# An antibody Fv against a Ferriphaselus SH3b domain

The binder covered a patch of strands and loops on an SH3b domain-containing protein from Ferriphaselus. The strands offered aliphatic and aromatic side chains beside a lysine, while the loops contributed a phenylalanine–proline pair and a polar, acidic turn.

Target, possibly a single domain of the protein: MIFAARLACFAGLLFTASGATALEYRSVGSHPAICYDFPQASSKKLAIASRGMPLEIVIDNGDWVKVRDSAGKMSWMESKALDKKRTLMVIAPMAEVRLSPDAGSSILFKVAQSVLLELKQNTETGWLEVRHPDGISGFIKSTEVWGE

Starting Fv: VH: EVQLVESGPALVKPTQTLTLTCSFSGFSLSTSNVIISWIRQPPGKALEWLALILIDDKDDYITYSSSLKTRLTISKDTSKSQVVLTMTNMDPVDTATYYCARIGSNEDPTKLGMDLWGRGTLVTVSS VL: QPVLTQPPSASGTPGQRVTISCSGSSSNIGRNKVSWYQQVPGTAPKLLIYGNNKRSSGVPDRFSGSKSATSASLAISGLQSEDEADYYCAAWDSSQPFATVFGGGTKLTVL

The two are predicted to dock like this:
Amino acid sequence: MIFAARLACFAGLLFTASGATALEYRSVGSHPAICYDFPQASSKKLAIASRGMPLEIVIDNGDWVKVRDSAGKMSWMESKALDKKRTLMVIAPMAEVRLSPDAGSSILFKVAQSVLLELKQNTETGWLEVRHPDGISGFIKSTEVWGE
Amino acid sequence: EVQLVESGPALVKPTQTLTLTCSFSGFSLSTSNVIISWIRQPPGKALEWLALILIDDKDDYITYSSSLKTRLTISKDTSKSQVVLTMTNMDPVDTATYYCARIGSNEDPTKLGMDLWGRGTLVTVSS
Amino acid sequence: QPVLTQPPSASGTPGQRVTISCSGSSSNIGRNKVSWYQQVPGTAPKLLIYGNNKRSSGVPDRFSGSKSATSASLAISGLQSEDEADYYCAAWDSSQPFATVFGGGTKLTVL
Repeated sequence: MIFAARLACFAGLLFTASGATALEYRSVGSHPAICYDFPQASSKKLAIASRGMPLEIVIDNGDWVKVRDSAGKMSWMESKALDKKRTLMVIAPMAEVRLSPDAGSSILFKVAQSVLLELKQNTETGWLEVRHPDGISGFIKSTEVWGE
Repeated sequence: EVQLVESGPALVKPTQTLTLTCSFSGFSLSTSNVIISWIRQPPGKALEWLALILIDDKDDYITYSSSLKTRLTISKDTSKSQVVLTMTNMDPVDTATYYCARIGSNEDPTKLGMDLWGRGTLVTVSS
Repeated sequence: QPVLTQPPSASGTPGQRVTISCSGSSSNIGRNKVSWYQQVPGTAPKLLIYGNNKRSSGVPDRFSGSKSATSASLAISGLQSEDEADYYCAAWDSSQPFATVFGGGTKLTVL
């Protein structure tokens, strides 16, 4: 359980795999984030990203990050405006959150497009465990959300 | 197979304008987030950064070495897969090998290093 | 003229561990990630380390990088004769965002 191969891979082999494979996401923190056209606070302000919005990290320069939103629009943000907490945005017109990661399981609730959900885990089966702001957790199909 | 190639004159007279072209093969400037940097190296001396262009769907981000910014202009030609650097009022101290390099890759946004370099082109400034 | 400070030279014998320092400021190394380049004389530089401590593809694991405060270090363990080269550190500088600053380079001699 702890890794015969996984323990051996701590030395290096998994290091190369973990560094190259997954897209990186963060979320807008507790305050709305300013979207800039250049990585300078004096540059043009393009938009405001709402609290909790998931964003893909395209370039991480330390204090400044270039991000892509769910519409594919890119902008620069101060790194301090972002949080490592993972969130998802519902992109389906109405998404179903279910009791278990299976299309045959009971629907716990439905969520409208643009609703933000906390990502709890990726089951790696096409289902994501999520938590609604009301505290209820369940499973949603990865194709119905953006941010993973 | 993916390459950058610098081209331009080997010899320039003092006060003339240098124009260098960085040509790409194996990837496209029409994809977003291509970052191209120009660097020079005088014979036997350290690397010196000159300019950078980050190519974006809407507006490119461009920045220049602060000590040289009045002499430098960088531009792109997406249809030709080229980035062009112009440096005015050349002087013998500008004799160097000039490189273009690509920063990063689309697969890893944290790979902020110049991972692909051209072979360089030597420019001699002499009267 | 270089913004980042490196020792001009370093040396070691095969099998030894050598470290090359890189000293910067709060506007570059202190806030931004460090990269390291190897340059064999007569060739273009080659990326060794990015993101402070991540090896570029194909770089042996005997090369490692680290960063603390405004300084960075490249370590080469198990030194080999082909490691004889010039080594440069680099970082972006936040006083002029995405401006790259280089170290002056370190000439590493093996034996």

Every structure and binding outcome here was computed, with nothing measured. Binder residues are marked VH or VL and numbered sequentially along each chain, not by an antibody scheme; unmarked residues are the target's. Each mutant was compared with the working design, the best up to that point.

## Mutant 1

VL Trp92→Ser + VL Phe98→Tyr was a keeper, predicted to bind far better, and became the working design. Both positions lie in CDR-L3. At VL 92, the tryptophan had rested against Asn61, which the serine only grazed. At VL 98, tyrosine retained the phenylalanine's packing on Pro39, Asn61 and Trp76, added Ile59 and Trp64, and hydrogen-bonded to the backbone of Asn61 and Trp64. A hydroxyl anchoring the ring is an attractive explanation, but the serine may share the credit.

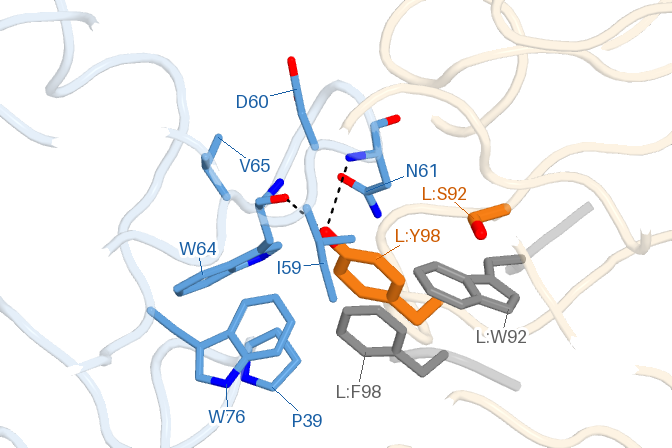
VL Trp92→Ser + VL Phe98→Tyr near Pro39, Asn61, Trp64 and Trp76, with old side chains gray, new ones orange and target residues blue. Only one of the repeated predictions is pictured each time, with dashes for its possible hydrogen bonds; the text counts only contacts that most of the models share.

## Mutant 2

By the model's reckoning, VH Leu54→Ile made a stronger binder, and it was carried forward. Both isomers packed against Trp76 from CDR-H2. Elsewhere, VH Ile35 regained contact with Ile59, while VL Ser94 lost a hydrogen bond to Asp63. Moving the branch point may have improved the hydrophobic fit.

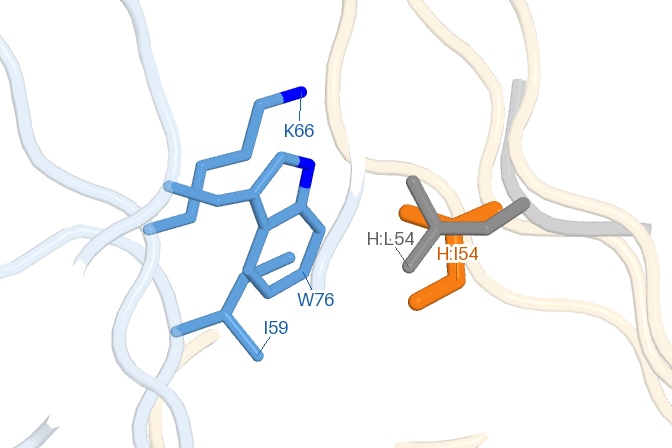
VH Leu54→Ile beside Ile59, Lys66 and Trp76.

## Mutant 3

Against the working design, VH Leu112→Met + VL Tyr98→Ser sharply lowered predicted affinity and was dropped. The CDR-H3 leucine had lain along Ile59, Asp60 and Asn61, but the mutant could not be placed reliably. Serine keeps a hydroxyl without the ring that gives it reach, a likely cost, though the more flexible methionine may also have mattered.

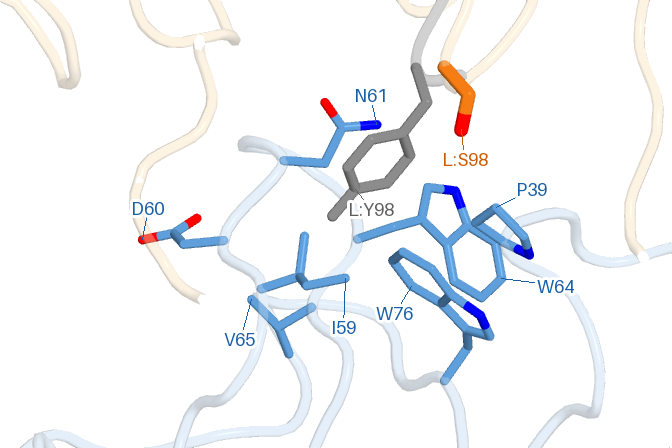
VL Tyr98→Ser among Pro39, Asn61, Trp64 and Trp76.

## Mutant 4

After VH Ile54→Thr + VL Arg31→Thr, the modelled interface was plausibly much less stable, and the pair was set aside. No dependable binding mode emerged. One threonine put a smaller, polar group where isoleucine had met Trp76; the other removed a CDR-L1 salt bridge to Asp63. Either could have been responsible.

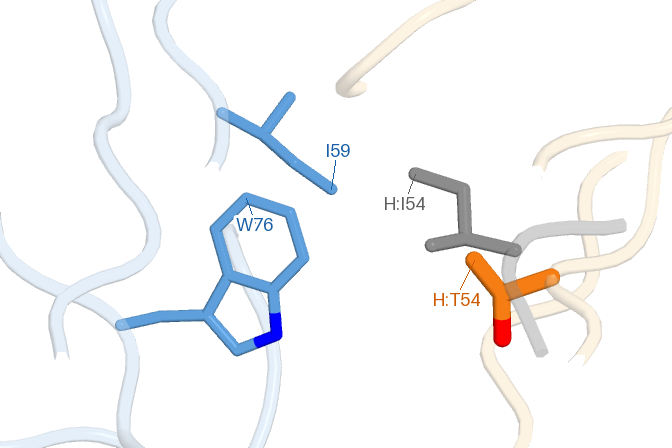
VH Ile54→Thr near Ile59 and Trp76, with the mutant laid onto the earlier pose.

## Mutant 5

VL Lys33→Gly + VL Tyr98→Val left the predicted hold far looser and went no further. The CDR-L1 lysine had only brushed Asn61, whereas the tyrosine had been extensively engaged. With the mutant's position uncertain, I would suspect the short valine, although glycine could also have loosened its loop.

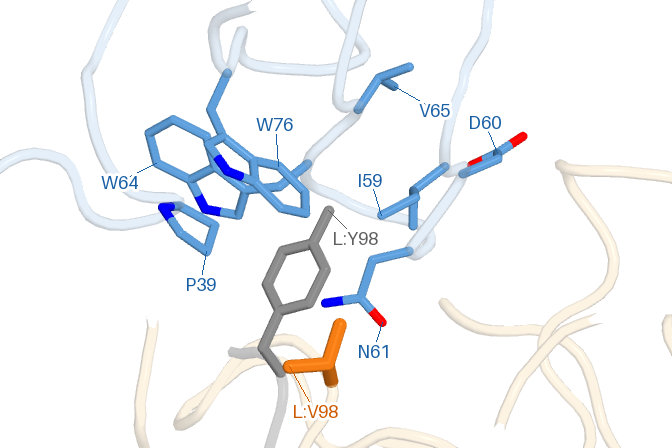
VL Tyr98→Val near Pro39, Ile59, Asn61 and Trp76.

## Mutant 6

VL Arg31→Asp + VL Tyr98→Leu was one to drop, predicted to bind far worse. The model settled on no convincing complex. Aspartate brought a like charge to the former partner of Asp63, and leucine offered neither a flat ring nor a hydrogen-bonding side chain. Their effects could not be separated.

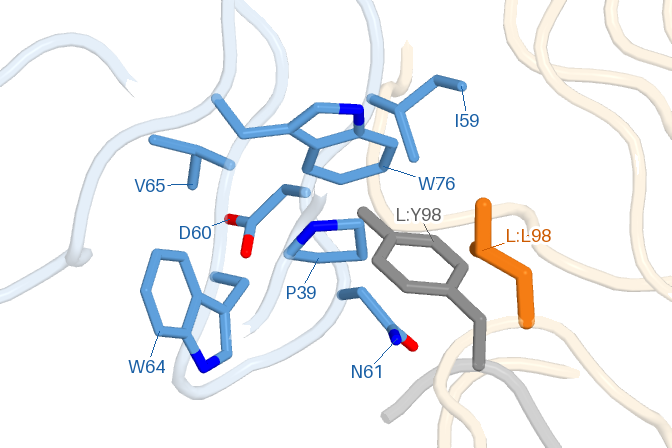
VL Tyr98→Leu beside Pro39, Asn61, Trp64 and Trp76.

## Mutant 7

The model judged VL Tyr50→Met a stronger binder, and the swap joined the working design. Neither residue at this framework position touched the target consistently. However, VH Thr110 now packed on Glu24 and VL Lys33 formed a salt bridge with Asp60, while VH Leu112 lost contact with Asp60. The benefit was presumably indirect, through a shift in the neighbouring loops.

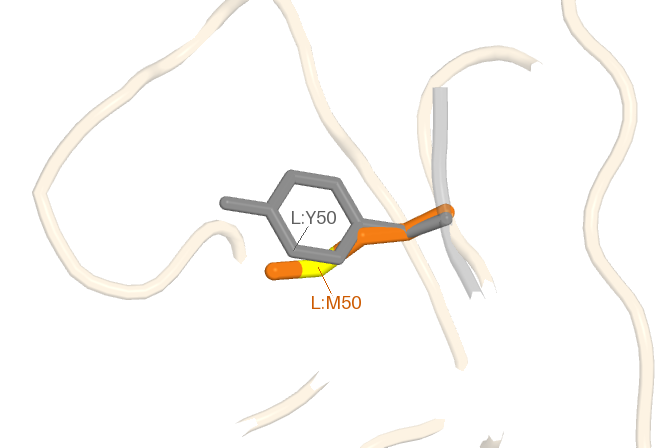
VL Tyr50→Met, with no target residue close enough to draw.

## Mutant 8

VH Asn33→Asp + VH Pro109→Ile lowered predicted affinity from the working baseline and was not kept. In CDR-H1, aspartate turned a hydrogen bond with Lys66 into a salt bridge and still packed on Val58 and Ile59. In CDR-H3, proline had nestled against Glu24, Ile57 and Val58, with a backbone hydrogen bond to Asp60; isoleucine merely skimmed Val58 and Ile59. VH Thr110 also left Glu24. Losing the proline's loop shape may have outweighed the new polar contacts, though neither swap was tested alone.

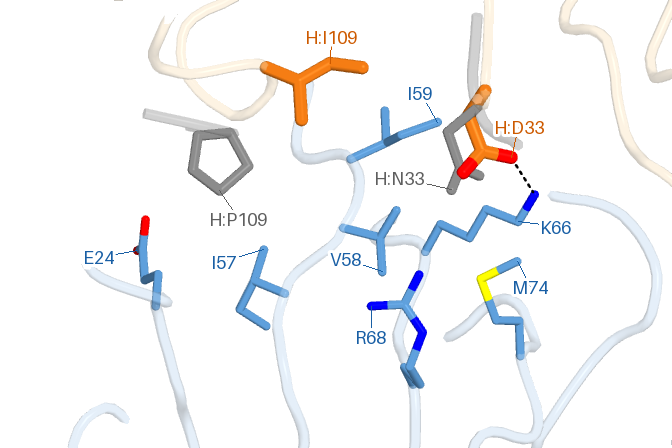
VH Asn33→Asp + VH Pro109→Ile near Glu24, Ile57, Val58 and Lys66.

## Mutant 9

With VH Tyr61→Trp + VL Tyr98→Pro, the computed interface looked much less stable, so both swaps were discarded. The CDR-H2 tyrosine had packed on Phe38 and Pro39, but the mutant had no trustworthy pose. Tryptophan may have been too bulky there, or proline may have distorted CDR-L3 while removing its aromatic contact.

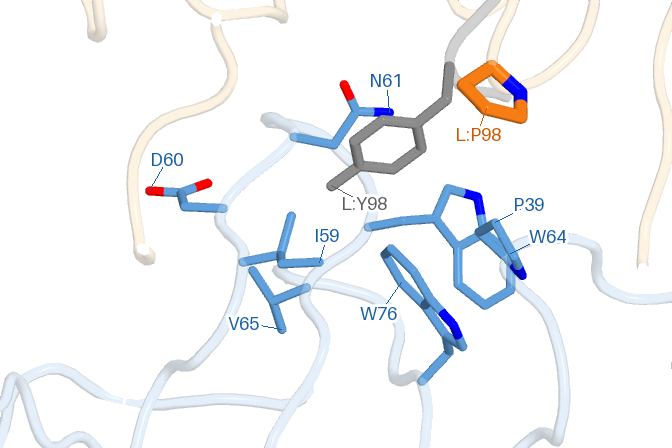
VL Tyr98→Pro near Pro39, Asn61, Trp64 and Trp76.

## Mutant 10

VH Tyr61→Ser left the modelled grip far looser and was rejected. This single swap was enough to make the docking uncertain. Aromatic rings pack well against phenylalanine and proline, and serine was probably too small to cover Phe38 and Pro39.

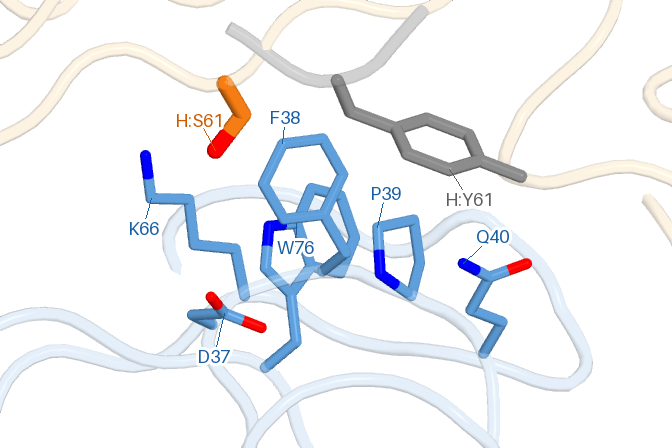
VH Tyr61→Ser beside Phe38, Pro39 and Gln40.

## Mutant 11

VH Leu112→Tyr + VL Ser94→Thr was a discard, with much weaker binding predicted. The leucine had packed on Asn61, and the CDR-L3 serine had scarcely reached Asp63. No reliable complex was found. A large ring could have crowded the target's turn, but the threonine's added methyl could not be excluded.

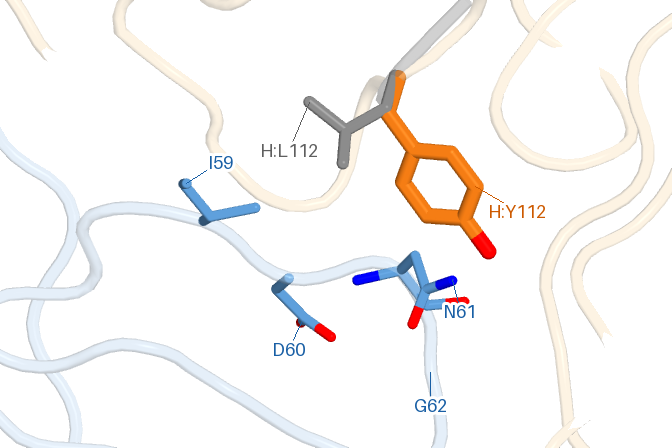
VH Leu112→Tyr near Asp60, Asn61 and Gly62, with the mutant superposed on the earlier pose.

## Mutant 12

By the model's estimate, VH Asn33→Asp + VL Tyr98→Phe made a far weaker binder, and it was abandoned. The aspartate formed a salt bridge with Lys66 but lacked the asparagine's packing on Val58 and Ile59. Phenylalanine still met Pro39, Ile59, Asn61 and Trp76, yet lost the Trp64 contact and the hydrogen bonds to the target backbone. VL Asn32 also lost a hydrogen bond to Asp63, while VL Ser94 gained one. This suggested that the tyrosine hydroxyl mattered, with the caveat that the aspartate had also appeared in unfavorable mutant 8.

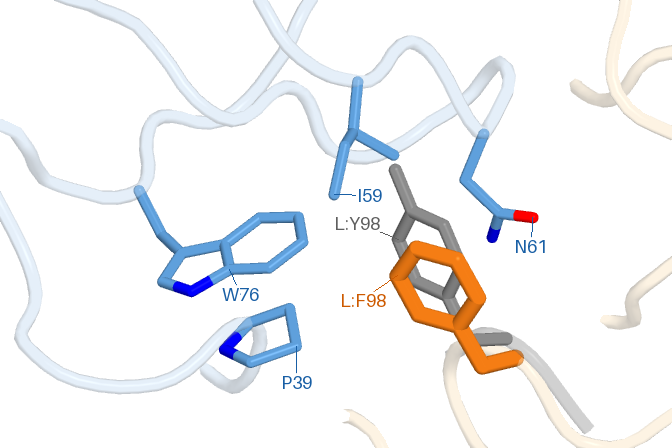
VL Tyr98→Phe near Pro39, Ile59, Asn61 and Trp76, with the old binder laid onto the new pose.

## Mutant 13

Relative to the working design, VH Tyr61→Asn cut predicted affinity steeply and was dropped. As with serine, the binder could not be positioned with confidence. A small polar amide apparently could not replace the ring against Phe38 and Pro39.

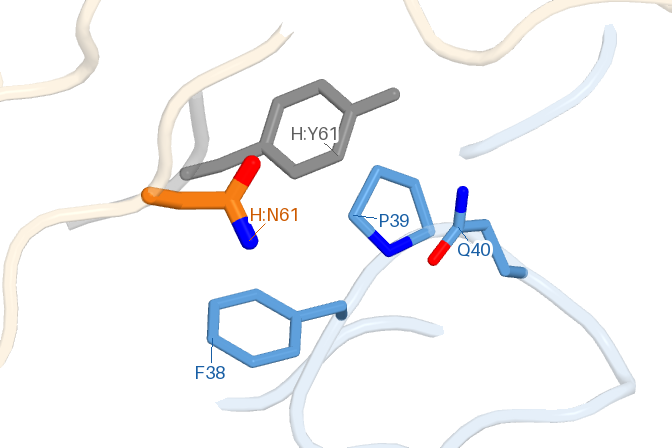
VH Tyr61→Asn near Phe38, Pro39 and Gln40, with the mutant placed on the earlier pose.

## Mutant 14

After VH Asp56→Arg, the predicted interface was plausibly far less stable, and the aspartate stayed. It had formed a salt bridge from CDR-H2 to Lys66. The mutant gave no credible binding mode, probably because a long, positive side chain replaced attraction with repulsion.

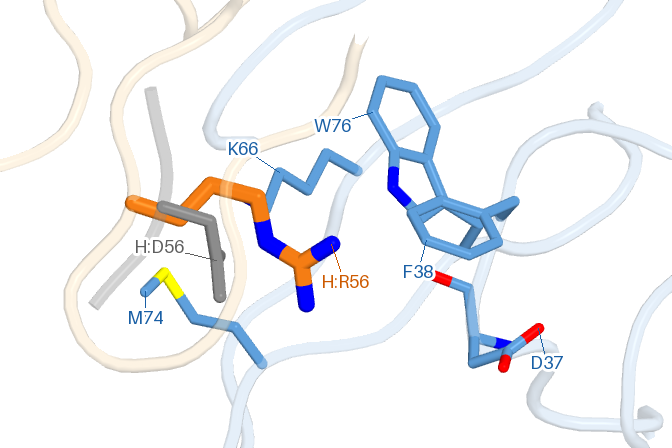
VH Asp56→Arg near Lys66, Met74 and Trp76, with the mutant overlaid on the earlier pose.

## Mutant 15

VH Asp60→Tyr left the computed hold much looser and was not adopted. Old and new residues alike only grazed Phe38 from CDR-H2, so the local contact explained little. VH Ile54 picked up Phe38 and Pro39, but VH Asn33 left Val58, VH Ile35 left Ile59, and VH Thr110 left the target's Asp60. VH Asp59 also approached the like-charged Asp37. The swap may have shifted VH on the target.

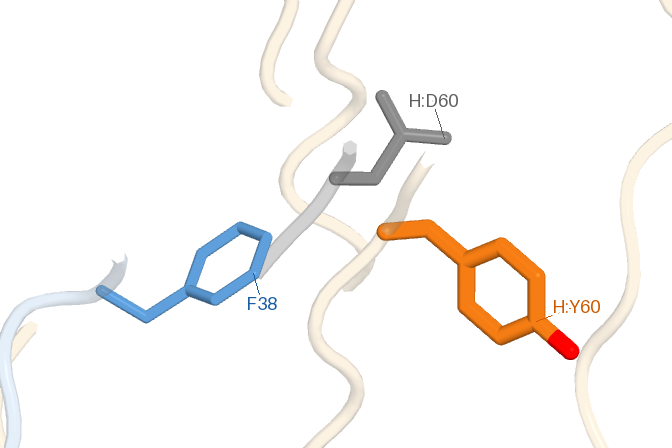
VH Asp60→Tyr beside Phe38.

## Mutant 16

VL Tyr98→Gly was another to drop, predicted to bind far worse. Removing this side chain alone left no well-defined complex. The likely cause was losing its packing across Pro39, Ile59 and Trp76 and its bonds to the backbone of Asn61 and Trp64, perhaps compounded by a floppier loop.

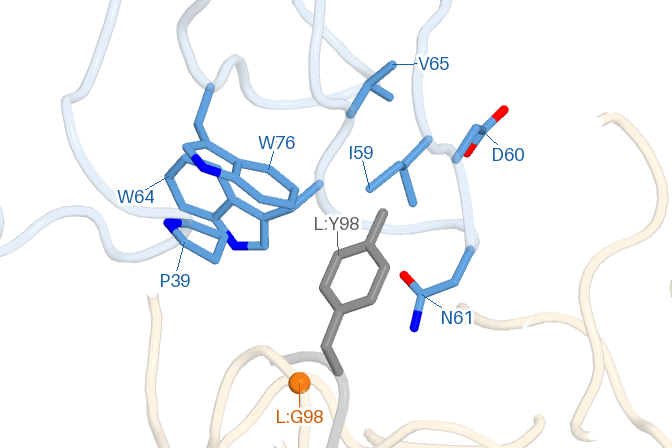
VL Tyr98→Gly near Pro39, Asn61, Trp64 and Trp76, with the mutant laid onto the earlier pose.

## The final design

The best design was mutant 7, carrying VH Leu54→Ile + VL Tyr50→Met + VL Trp92→Ser + VL Phe98→Tyr. It had a confidently modelled interface and was predicted to bind far better than the start.

Final Fv: VH: EVQLVESGPALVKPTQTLTLTCSFSGFSLSTSNVIISWIRQPPGKALEWLALIIIDDKDDYITYSSSLKTRLTISKDTSKSQVVLTMTNMDPVDTATYYCARIGSNEDPTKLGMDLWGRGTLVTVSS VL: QPVLTQPPSASGTPGQRVTISCSGSSSNIGRNKVSWYQQVPGTAPKLLIMGNNKRSSGVPDRFSGSKSATSASLAISGLQSEDEADYYCAASDSSQPYATVFGGGTKLTVL

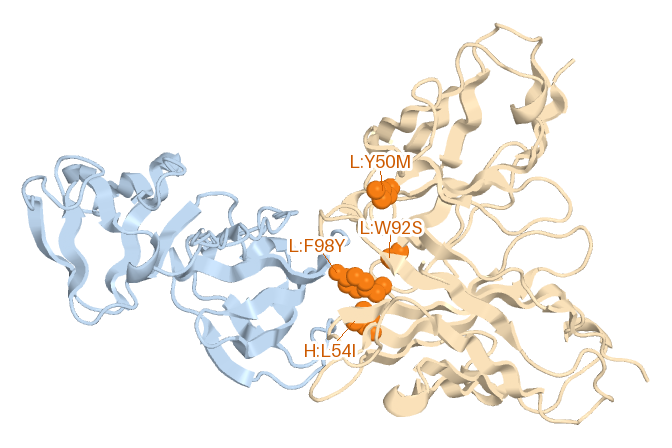
The whole final complex, with the target pale blue, the binder pale orange and side chains that differ from the start as orange spheres.

## What this target wants

The predictions favored tyrosine at VL 98, packed among Pro39, Ile59, Trp64 and Trp76 and hydrogen-bonded to the target backbone, and another at VH 61 over Phe38 and Pro39. They also favored isoleucine at VH 54 against Trp76, aspartate at VH 56 opposite Lys66, and methionine at VL 50, away from direct contact.

Support was less direct for serine at VL 92, asparagine at VH 33, proline at VH 109, leucine at VH 112, and basic residues at VL 31 and VL 33 near Asp63 and Asp60, since these were only changed in pairs.

The predictions argued against stripping away either tyrosine ring, placing a positive charge opposite Lys66, or putting a bulky aromatic at VH 60.